The binder covers a patch of β-strands and loops on its target, a bacterial DUF1905 domain-containing protein. Aromatic side chains lie across the strands, bordered by a turn rich in proline and glycine and by scattered polar and charged groups.

Target sequence: MILEFGGEAIWWRGPAPFVFVPVPADLSAEIKANSSRFTYGWGVIPAIVQIGDTEYTTSLFPKDGRYLVPVKVAVQKAEGVKVGDFVGIRLELVSASLPKGH

The starting design is a helical minibinder of 87 residues: SGLSPEEAEEVRFNFQIAAEQYVDDEGDYREVMRLVRELARADDESFARIVREIARVLARVYREQGNEEALRYLEKYAAEVAAKAEQ

Folding the sequences together gives this model.
Amino acid sequence: MILEFGGEAIWWRGPAPFVFVPVPADLSAEIKANSSRFTYGWGVIPAIVQIGDTEYTTSLFPKDGRYLVPVKVAVQKAEGVKVGDFVGIRLELVSASLPKGH
Amino acid sequence: SGLSPEEAEEVRFNFQIAAEQYVDDEGDYREVMRLVRELARADDESFARIVREIARVLARVYREQGNEEALRYLEKYAAEVAAKAEQ
């Protein structure tokens, strides 16, 4: 499954400042409807993300009816991503190897 | 402990997100995630100890990165969570 979208980089704090880009609600619903294909059974969805010229792997986090794409600190620096920026994202969800009895 | 089940789950997710966004070394990532999974099974008495252990690993990571901002957030966050867990 390949999705392309844009979103505004958002911030919150925990044990460090976190930067995410929300997946649009309609695409989040599509991801959720197919989530059994992509998860290791922990509710975390592995993804390949491209922002600008940088490709990286991460996990999608569900929050308030949408998925959030974490932006690794190294990627923020490489692509100049700042909170409030509109960020173009190519998101690839790959079928995971699942334990039997999933 | 002084944390509700919902608050404990939020703490666990916050440390998982920290590993995802800040930890580049595979060995350090696996160590943090092992502790996060241990935190998910912690009883009231061990929760604060495990939080402090995760914080020690992340502090080492942030220090190696020269990330003073992340260190300040970590110290405040971990102290607040551990104190509340011990109430």

All structures and binding changes here come from computational prediction, with nothing measured at the bench. Each design is compared with the template, the best design so far. The starting design is the first template, and it lays helix 1 across the aromatic patch, with helix 4 beside the turn. Residues belong to the binder unless identified as the target's.

The first design has tryptophan in place of Asn14, aspartate in place of Glu20 and proline in place of Gln21. Asn14 touches target Pro15 and Phe18, Glu20 hydrogen-bonds to target Ser59, and Gln21 to the backbone of target Val19 and Val73. The predicted effect is strongly negative, and the binder cannot be placed reliably. Proline may disrupt helix 1, though its effect is not isolated.

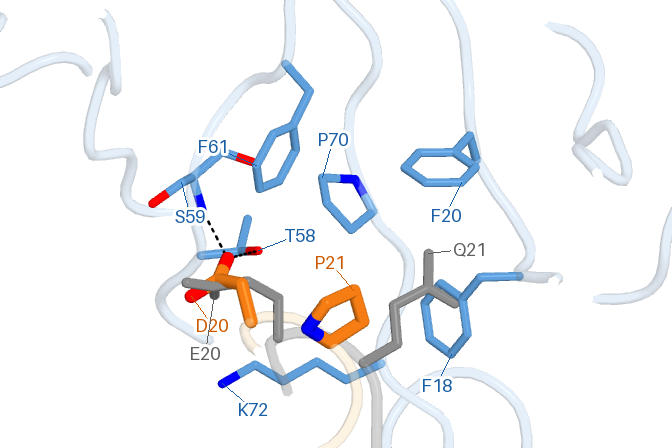
Proline in place of Gln21 and aspartate in place of Glu20 near target Phe18, Ser59 and Lys72, with old side chains gray, new ones orange and target residues blue. Each close-up shows one of several predicted models, with close polar atoms joined by dashes; the text goes by what most predictions agree on, which may be fewer bonds.

Alanine in place of Phe13 removes a ring that has no consistent partner on the target. Predicted binding is essentially unchanged, and the template stays. Ala13 meets target Phe61 and Gln16 gains a hydrogen bond to target Ser59, so the ring seems dispensable here.

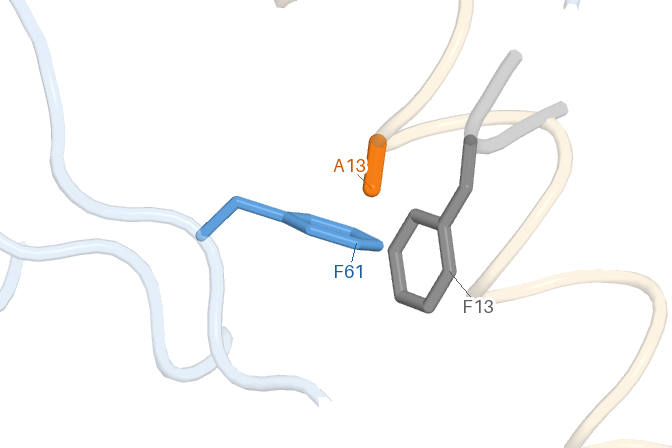
Alanine in place of Phe13, beside target Phe61.

Next come serine in place of Ala18, isoleucine in place of Glu20 and arginine in place of Gln21. Ala18 and Gln21 both lean on target Phe18, while Glu20 reaches target Ser59, Phe61 and Lys72. This is a poorer predicted binder, with no trustworthy arrangement of the complex. Lost hydrogen bonds or added polarity beside the aromatic patch could be responsible.

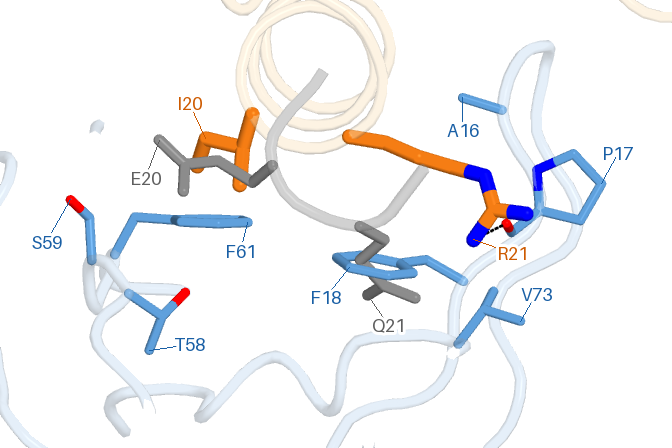
Arginine in place of Gln21 and isoleucine in place of Glu20, near target Phe18, Ser59 and Phe61.

On helix 4, phenylalanine in place of Glu69 accompanies leucine in place of Tyr73. Both original residues touch target Pro17, and the tyrosine also covers target Arg13 and Ala16. The calculation is about neutral, and neither edit is kept. The replacements hold the same partners, suggesting that extra hydrophobicity here buys little.

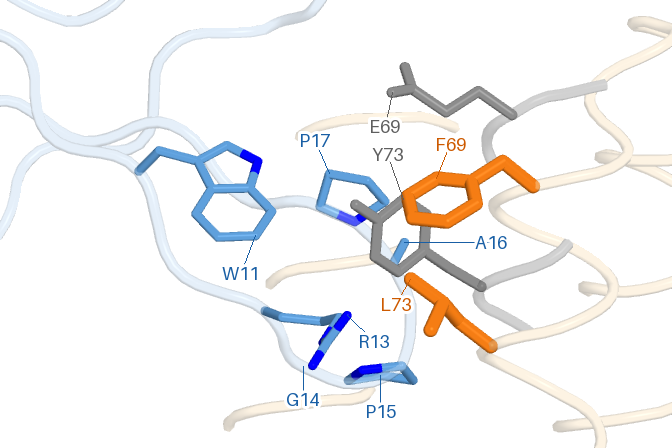
Leucine in place of Tyr73 and phenylalanine in place of Glu69, by target Arg13, Ala16 and Pro17.

Another design combines alanine in place of Gln21, phenylalanine in place of Tyr73 and leucine in place of Tyr77. Gln21 rests against target Phe18, Pro70 and Val71, and the tyrosines line the target's turn from Arg13 to Pro17. The combination is heavily disfavored by the calculation. No dependable binding geometry emerges, perhaps because two parts of the interface are trimmed at once.

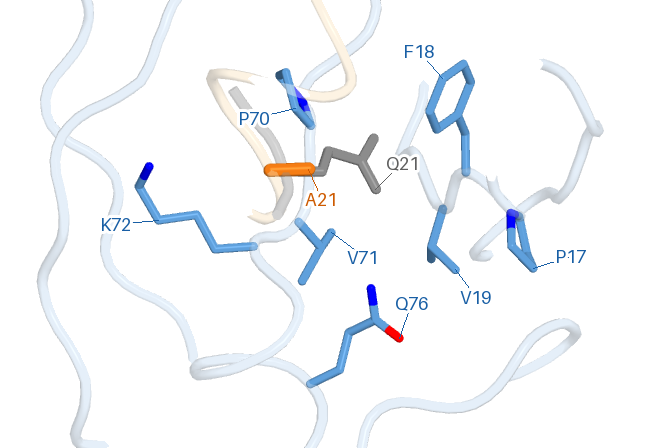
Alanine in place of Gln21, with the variant laid onto the template's pose near target Phe18, Val19 and Pro70.

Aspartate in place of Glu20, now alone, shortens a side chain that hydrogen-bonds to target Ser59 and lies against target Phe61. The predicted effect is negligible, so glutamate stays. Asp20 only grazes target Thr58, Ser59 and Lys72, while Gln21 picks up contact with that lysine. Glutamate's reach apparently matters little in this template.

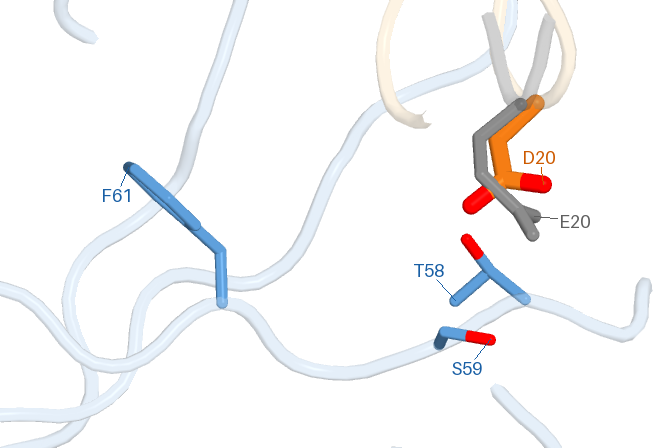
Aspartate in place of Glu20, near target Thr58, Ser59 and Phe61.

Aspartate in place of Asn14 is then joined by leucine in place of Tyr22 and valine in place of Tyr77. Asn14 and Tyr77 both contact target Pro15, while Tyr22 touches target Phe18 and hydrogen-bonds to the backbone of target Pro17. The set is computed to be unfavorable, and the binder's position is uncertain. Burying a charge at position 14 and losing two rings are both plausible costs.

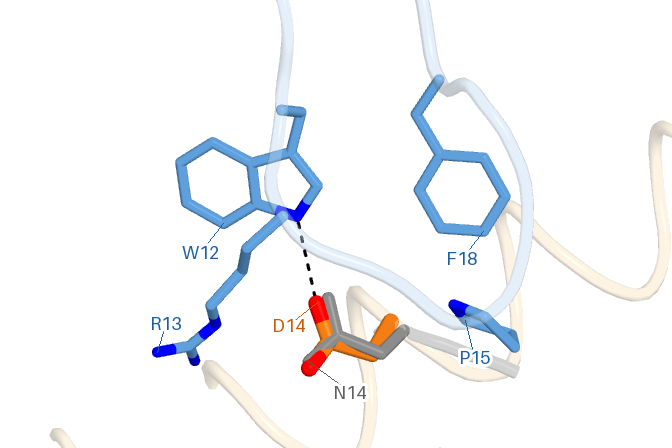
Aspartate in place of Asn14, near target Trp12, Pro15 and Phe18.

Leucine in place of Asn14 changes only the amide lying against target Pro15 and Phe18. The predicted effect is strongly positive, and this design becomes the template. Leu14 keeps both partners and adds target Phe61. Elsewhere, Glu10 forms a salt bridge with target Lys63 and Arg12 hydrogen-bonds to the backbone of target Trp42, although Gln16 and Glu20 leave target Phe61. Leucine probably suits this nonpolar site because it fills the space without the cost of stripping water from an amide.

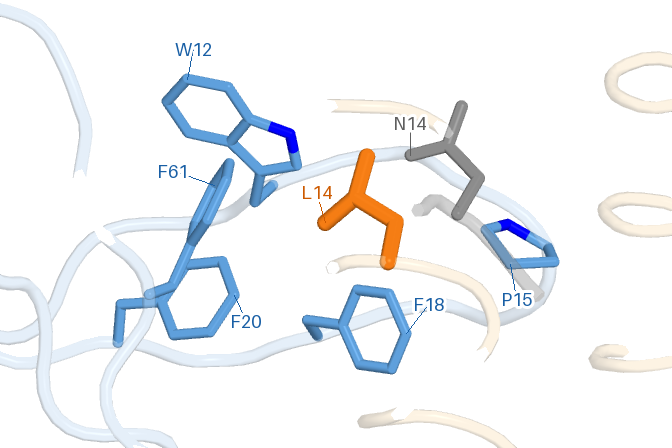
Leucine in place of Asn14, among target Pro15, Phe18 and Phe61.

The following design carries serine in place of Leu14, valine in place of Phe15 and methionine in place of Leu74. All three original side chains gather around target Pro15. It is a much poorer predicted binder. Ser14 loses target Phe18 and Phe61, Val15 hardly reaches the proline, and Met74 makes a backbone hydrogen bond to it. Thinner hydrophobic packing is the likely cause, though the edits cannot be separated.

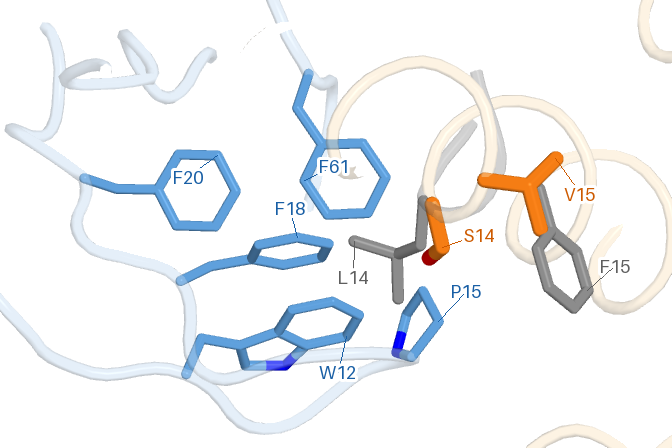
Serine in place of Leu14 and valine in place of Phe15, near target Pro15, Phe18 and Phe61.

Alanine in place of Phe13 returns, with tryptophan in place of Arg37 on helix 2. In this template Phe13 contacts target Gly43, Val44, Phe61 and Pro62, while Arg37 just brushes target Trp42. The pair is favored by the calculation and carried forward. Ala13 retains only target Pro62, and Trp37 settles against target Gly41 and Trp42. Either less crowding at position 13 or the new tryptophan contact could account for the gain.

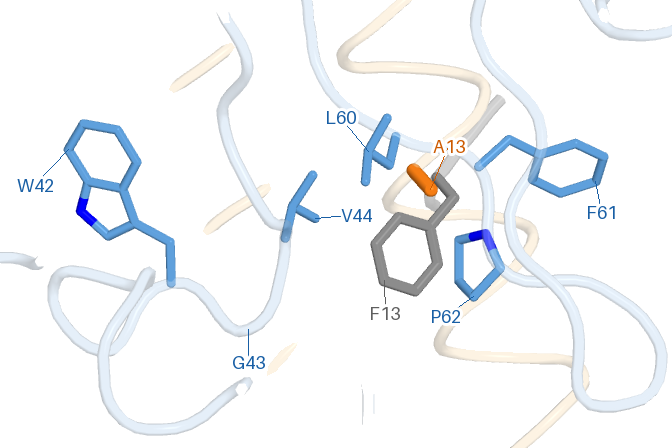
Alanine in place of Phe13, near target Val44, Phe61 and Pro62.

Helix 4 next receives valine in place of Glu69, phenylalanine in place of Leu74 and glycine in place of Tyr77. Between them, the original residues cover target Gly14, Pro15 and Pro17. The result is computed to be very unfavorable. Val69 still meets target Pro17, but Phe74 and Gly77 scarcely reach the turn, and Leu14 and Ile17 lose target Phe20. Besides removing a ring, glycine may loosen the helix.

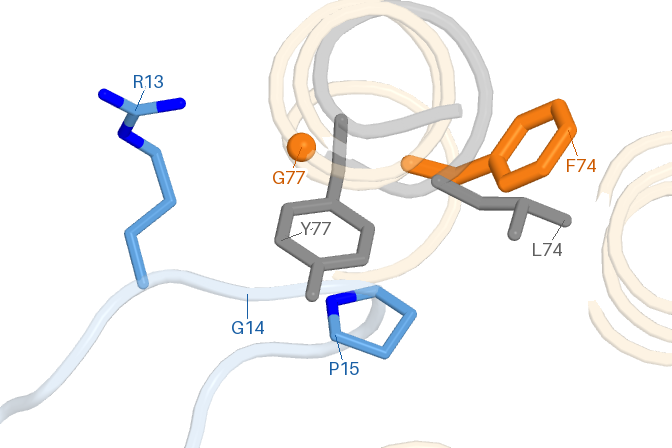
Glycine in place of Tyr77 and phenylalanine in place of Leu74, by target Arg13, Gly14 and Pro15.

Phenylalanine in place of Glu9 comes with isoleucine in place of Leu14 and valine in place of Tyr77. Glu9 touches target Pro62, Leu14 sits among target Phe18, Phe20 and Phe61, and Tyr77 covers target Gly14 and Pro15. The calculation strongly disfavors this design. Phe9 spreads over the target's Trp42 loop and Val77 keeps the tyrosine's partners, while Ile14 trades target Phe20 for target Trp12. A β-branched residue may fit less well at 14 or 77, but the contacts do not explain so large a drop.

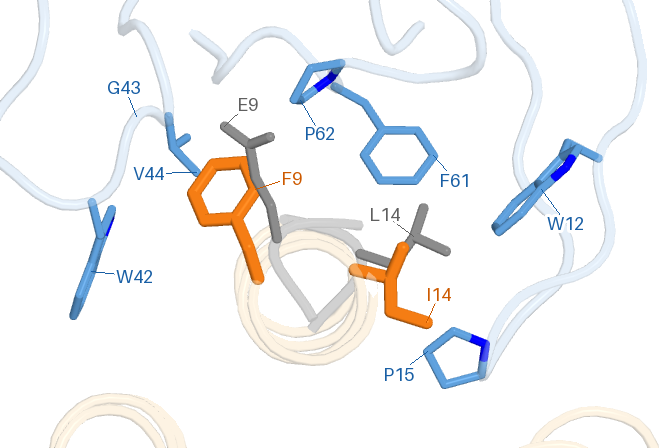
Isoleucine in place of Leu14 and phenylalanine in place of Glu9, near target Trp12, Trp42 and Phe61.

A further design has arginine in place of Trp37, serine in place of Tyr73 and glutamate in place of Lys76. Trp37 lies on target Gly41 and Trp42, Tyr73 spans target Trp11, Arg13, Ala16 and Pro17, and Lys76 skims target Arg13. It is a better predicted binder and becomes the template. Ser73 hydrogen-bonds to the backbone of target Gly14 and Ala16, while Arg12, Gln16, Met33 and Arg37 engage target Trp42. Glu76 makes only glancing contact with target Arg13. A small hydroxyl plausibly suits the turn's exposed backbone, and the charge reversal may ease repulsion, but neither is tested alone.

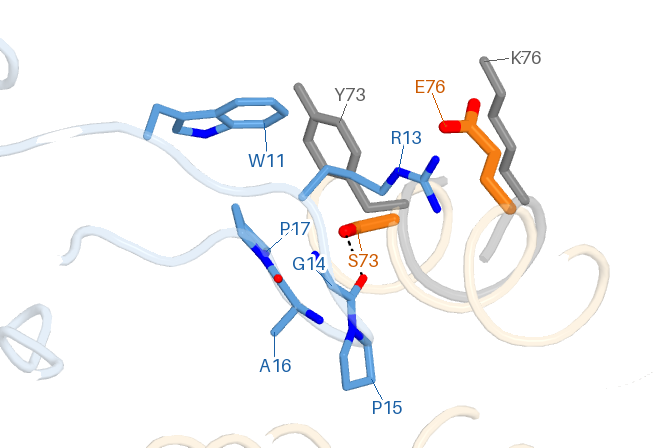
Serine in place of Tyr73 and glutamate in place of Lys76, near target Arg13, Gly14 and Ala16.

Aspartate in place of Glu20 is now paired with lysine in place of Glu80. Here Glu20 hydrogen-bonds to both the side chain and backbone of target Ser59, and Glu80 forms a salt bridge with target Arg13. The predicted effect is negative. Asp20 falls short of those bonds and Lys80 has no stable partner, although Glu76 takes over the salt bridge. Aspartate's earlier neutrality casts suspicion on the lysine, but Glu20 may matter more in this template.

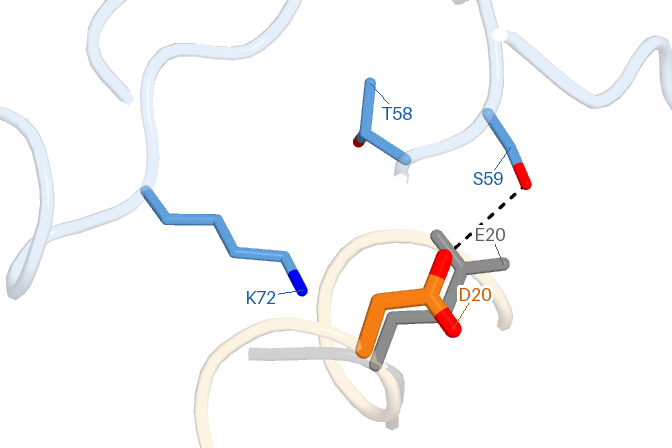
Aspartate in place of Glu20, beside target Thr58, Ser59 and Lys72.

Then come lysine in place of Glu9, alanine in place of Arg12 and tryptophan in place of Tyr77. The old residues meet, respectively, target Pro62, the backbone of target Trp42, and target Gly14 and Pro15. Predicted binding holds about level, and the template is retained. Lys9 and Ala12 both touch target Trp42, and Trp77 covers the same residues as tyrosine, suggesting that another large ring can serve there.

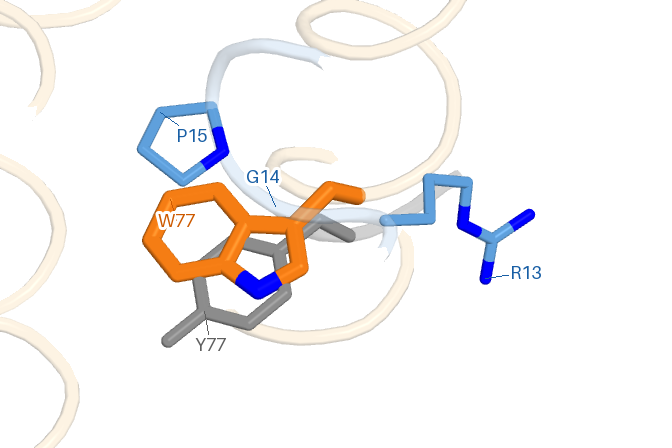
Tryptophan in place of Tyr77, by target Arg13, Gly14 and Pro15.

Threonine in place of Glu10 is combined with phenylalanine in place of Ala13 and leucine in place of Glu69. Glu10 pairs with target Lys63, Ala13 touches target Pro62, and Glu69 rests on target Pro17. This is a far poorer predicted binder. Thr10 keeps target Phe61 but loses the salt bridge, Phe13 adds target Gly43 and Phe61, and Leu69 nearly loses its proline. The missing charge pair or renewed bulk at position 13 may contribute.

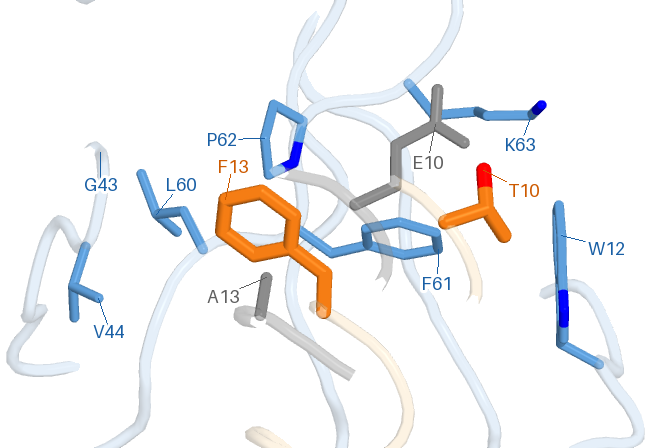
Phenylalanine in place of Ala13 and threonine in place of Glu10, near target Phe61, Pro62 and Lys63.

Alanine in place of Ile17 is tried with lysine in place of Glu76. Ile17 nestles among target Phe18, Phe20, Ser59, Phe61 and Pro70, whereas Glu76 is at the fringe of target Arg13. The pair is computed to be highly unfavorable. Ala17 reaches only target Phe18, and Lys76 brings its positive charge against target Arg13. Earlier templates tolerate that lysine, so the lost packing is probably the larger cost.

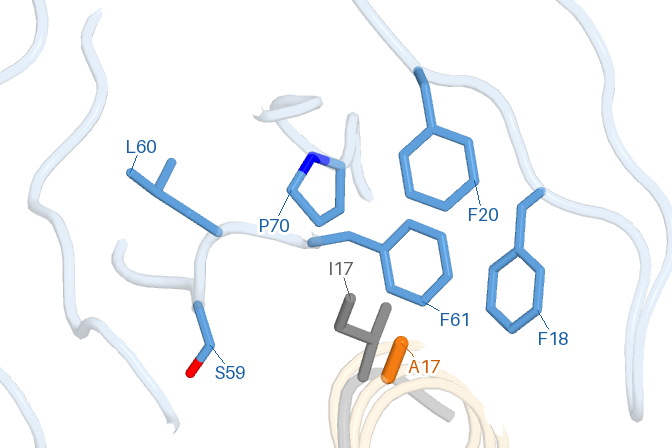
Alanine in place of Ile17, among target Phe18, Phe20, Phe61 and Pro70.

The best design overall, a far better predicted binder than the start, has alanine in place of Phe13, leucine in place of Asn14, serine in place of Tyr73 and glutamate in place of Lys76.

Its sequence: SGLSPEEAEEVRALFQIAAEQYVDDEGDYREVMRLVRELARADDESFARIVREIARVLARVYREQGNEEALRSLEEYAAEVAAKAEQ

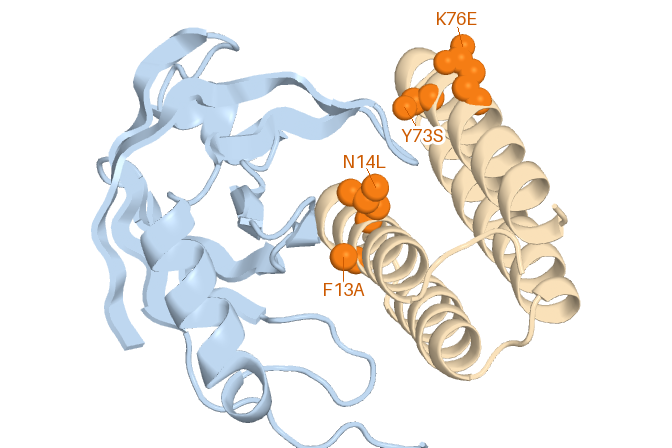
The whole final complex, with the target pale blue, the binder pale orange and side chains that differ from the start as orange spheres.

The predictions favor, above all, aliphatic side chains at binder positions 14 and 17, set against target Phe18, Phe20 and Phe61. Leucine at 14 has the clearest support, as the only edit to improve predicted binding on its own. Around this center, the favored arrangement has a small residue at 13, Glu10 paired with target Lys63, Glu20 reaching target Ser59, and Gln21 against target Phe18. Target Trp42 appears to accept varied partners.

Along the target's turn, the predictions favor Phe15, Leu74 and a large aromatic at 77 around target Pro15, with hydrogen bonds from Tyr22 and Ser73 to the backbone and acidic residues at 76 and 80 near target Arg13. These preferences rest on grouped edits and are less certain. With the same caution, the calculations argue against small or charged residues in the hydrophobic center, replacing Gln21, removing the ring at 77, putting proline or glycine in the contact helices, and placing positive charge beside target Arg13.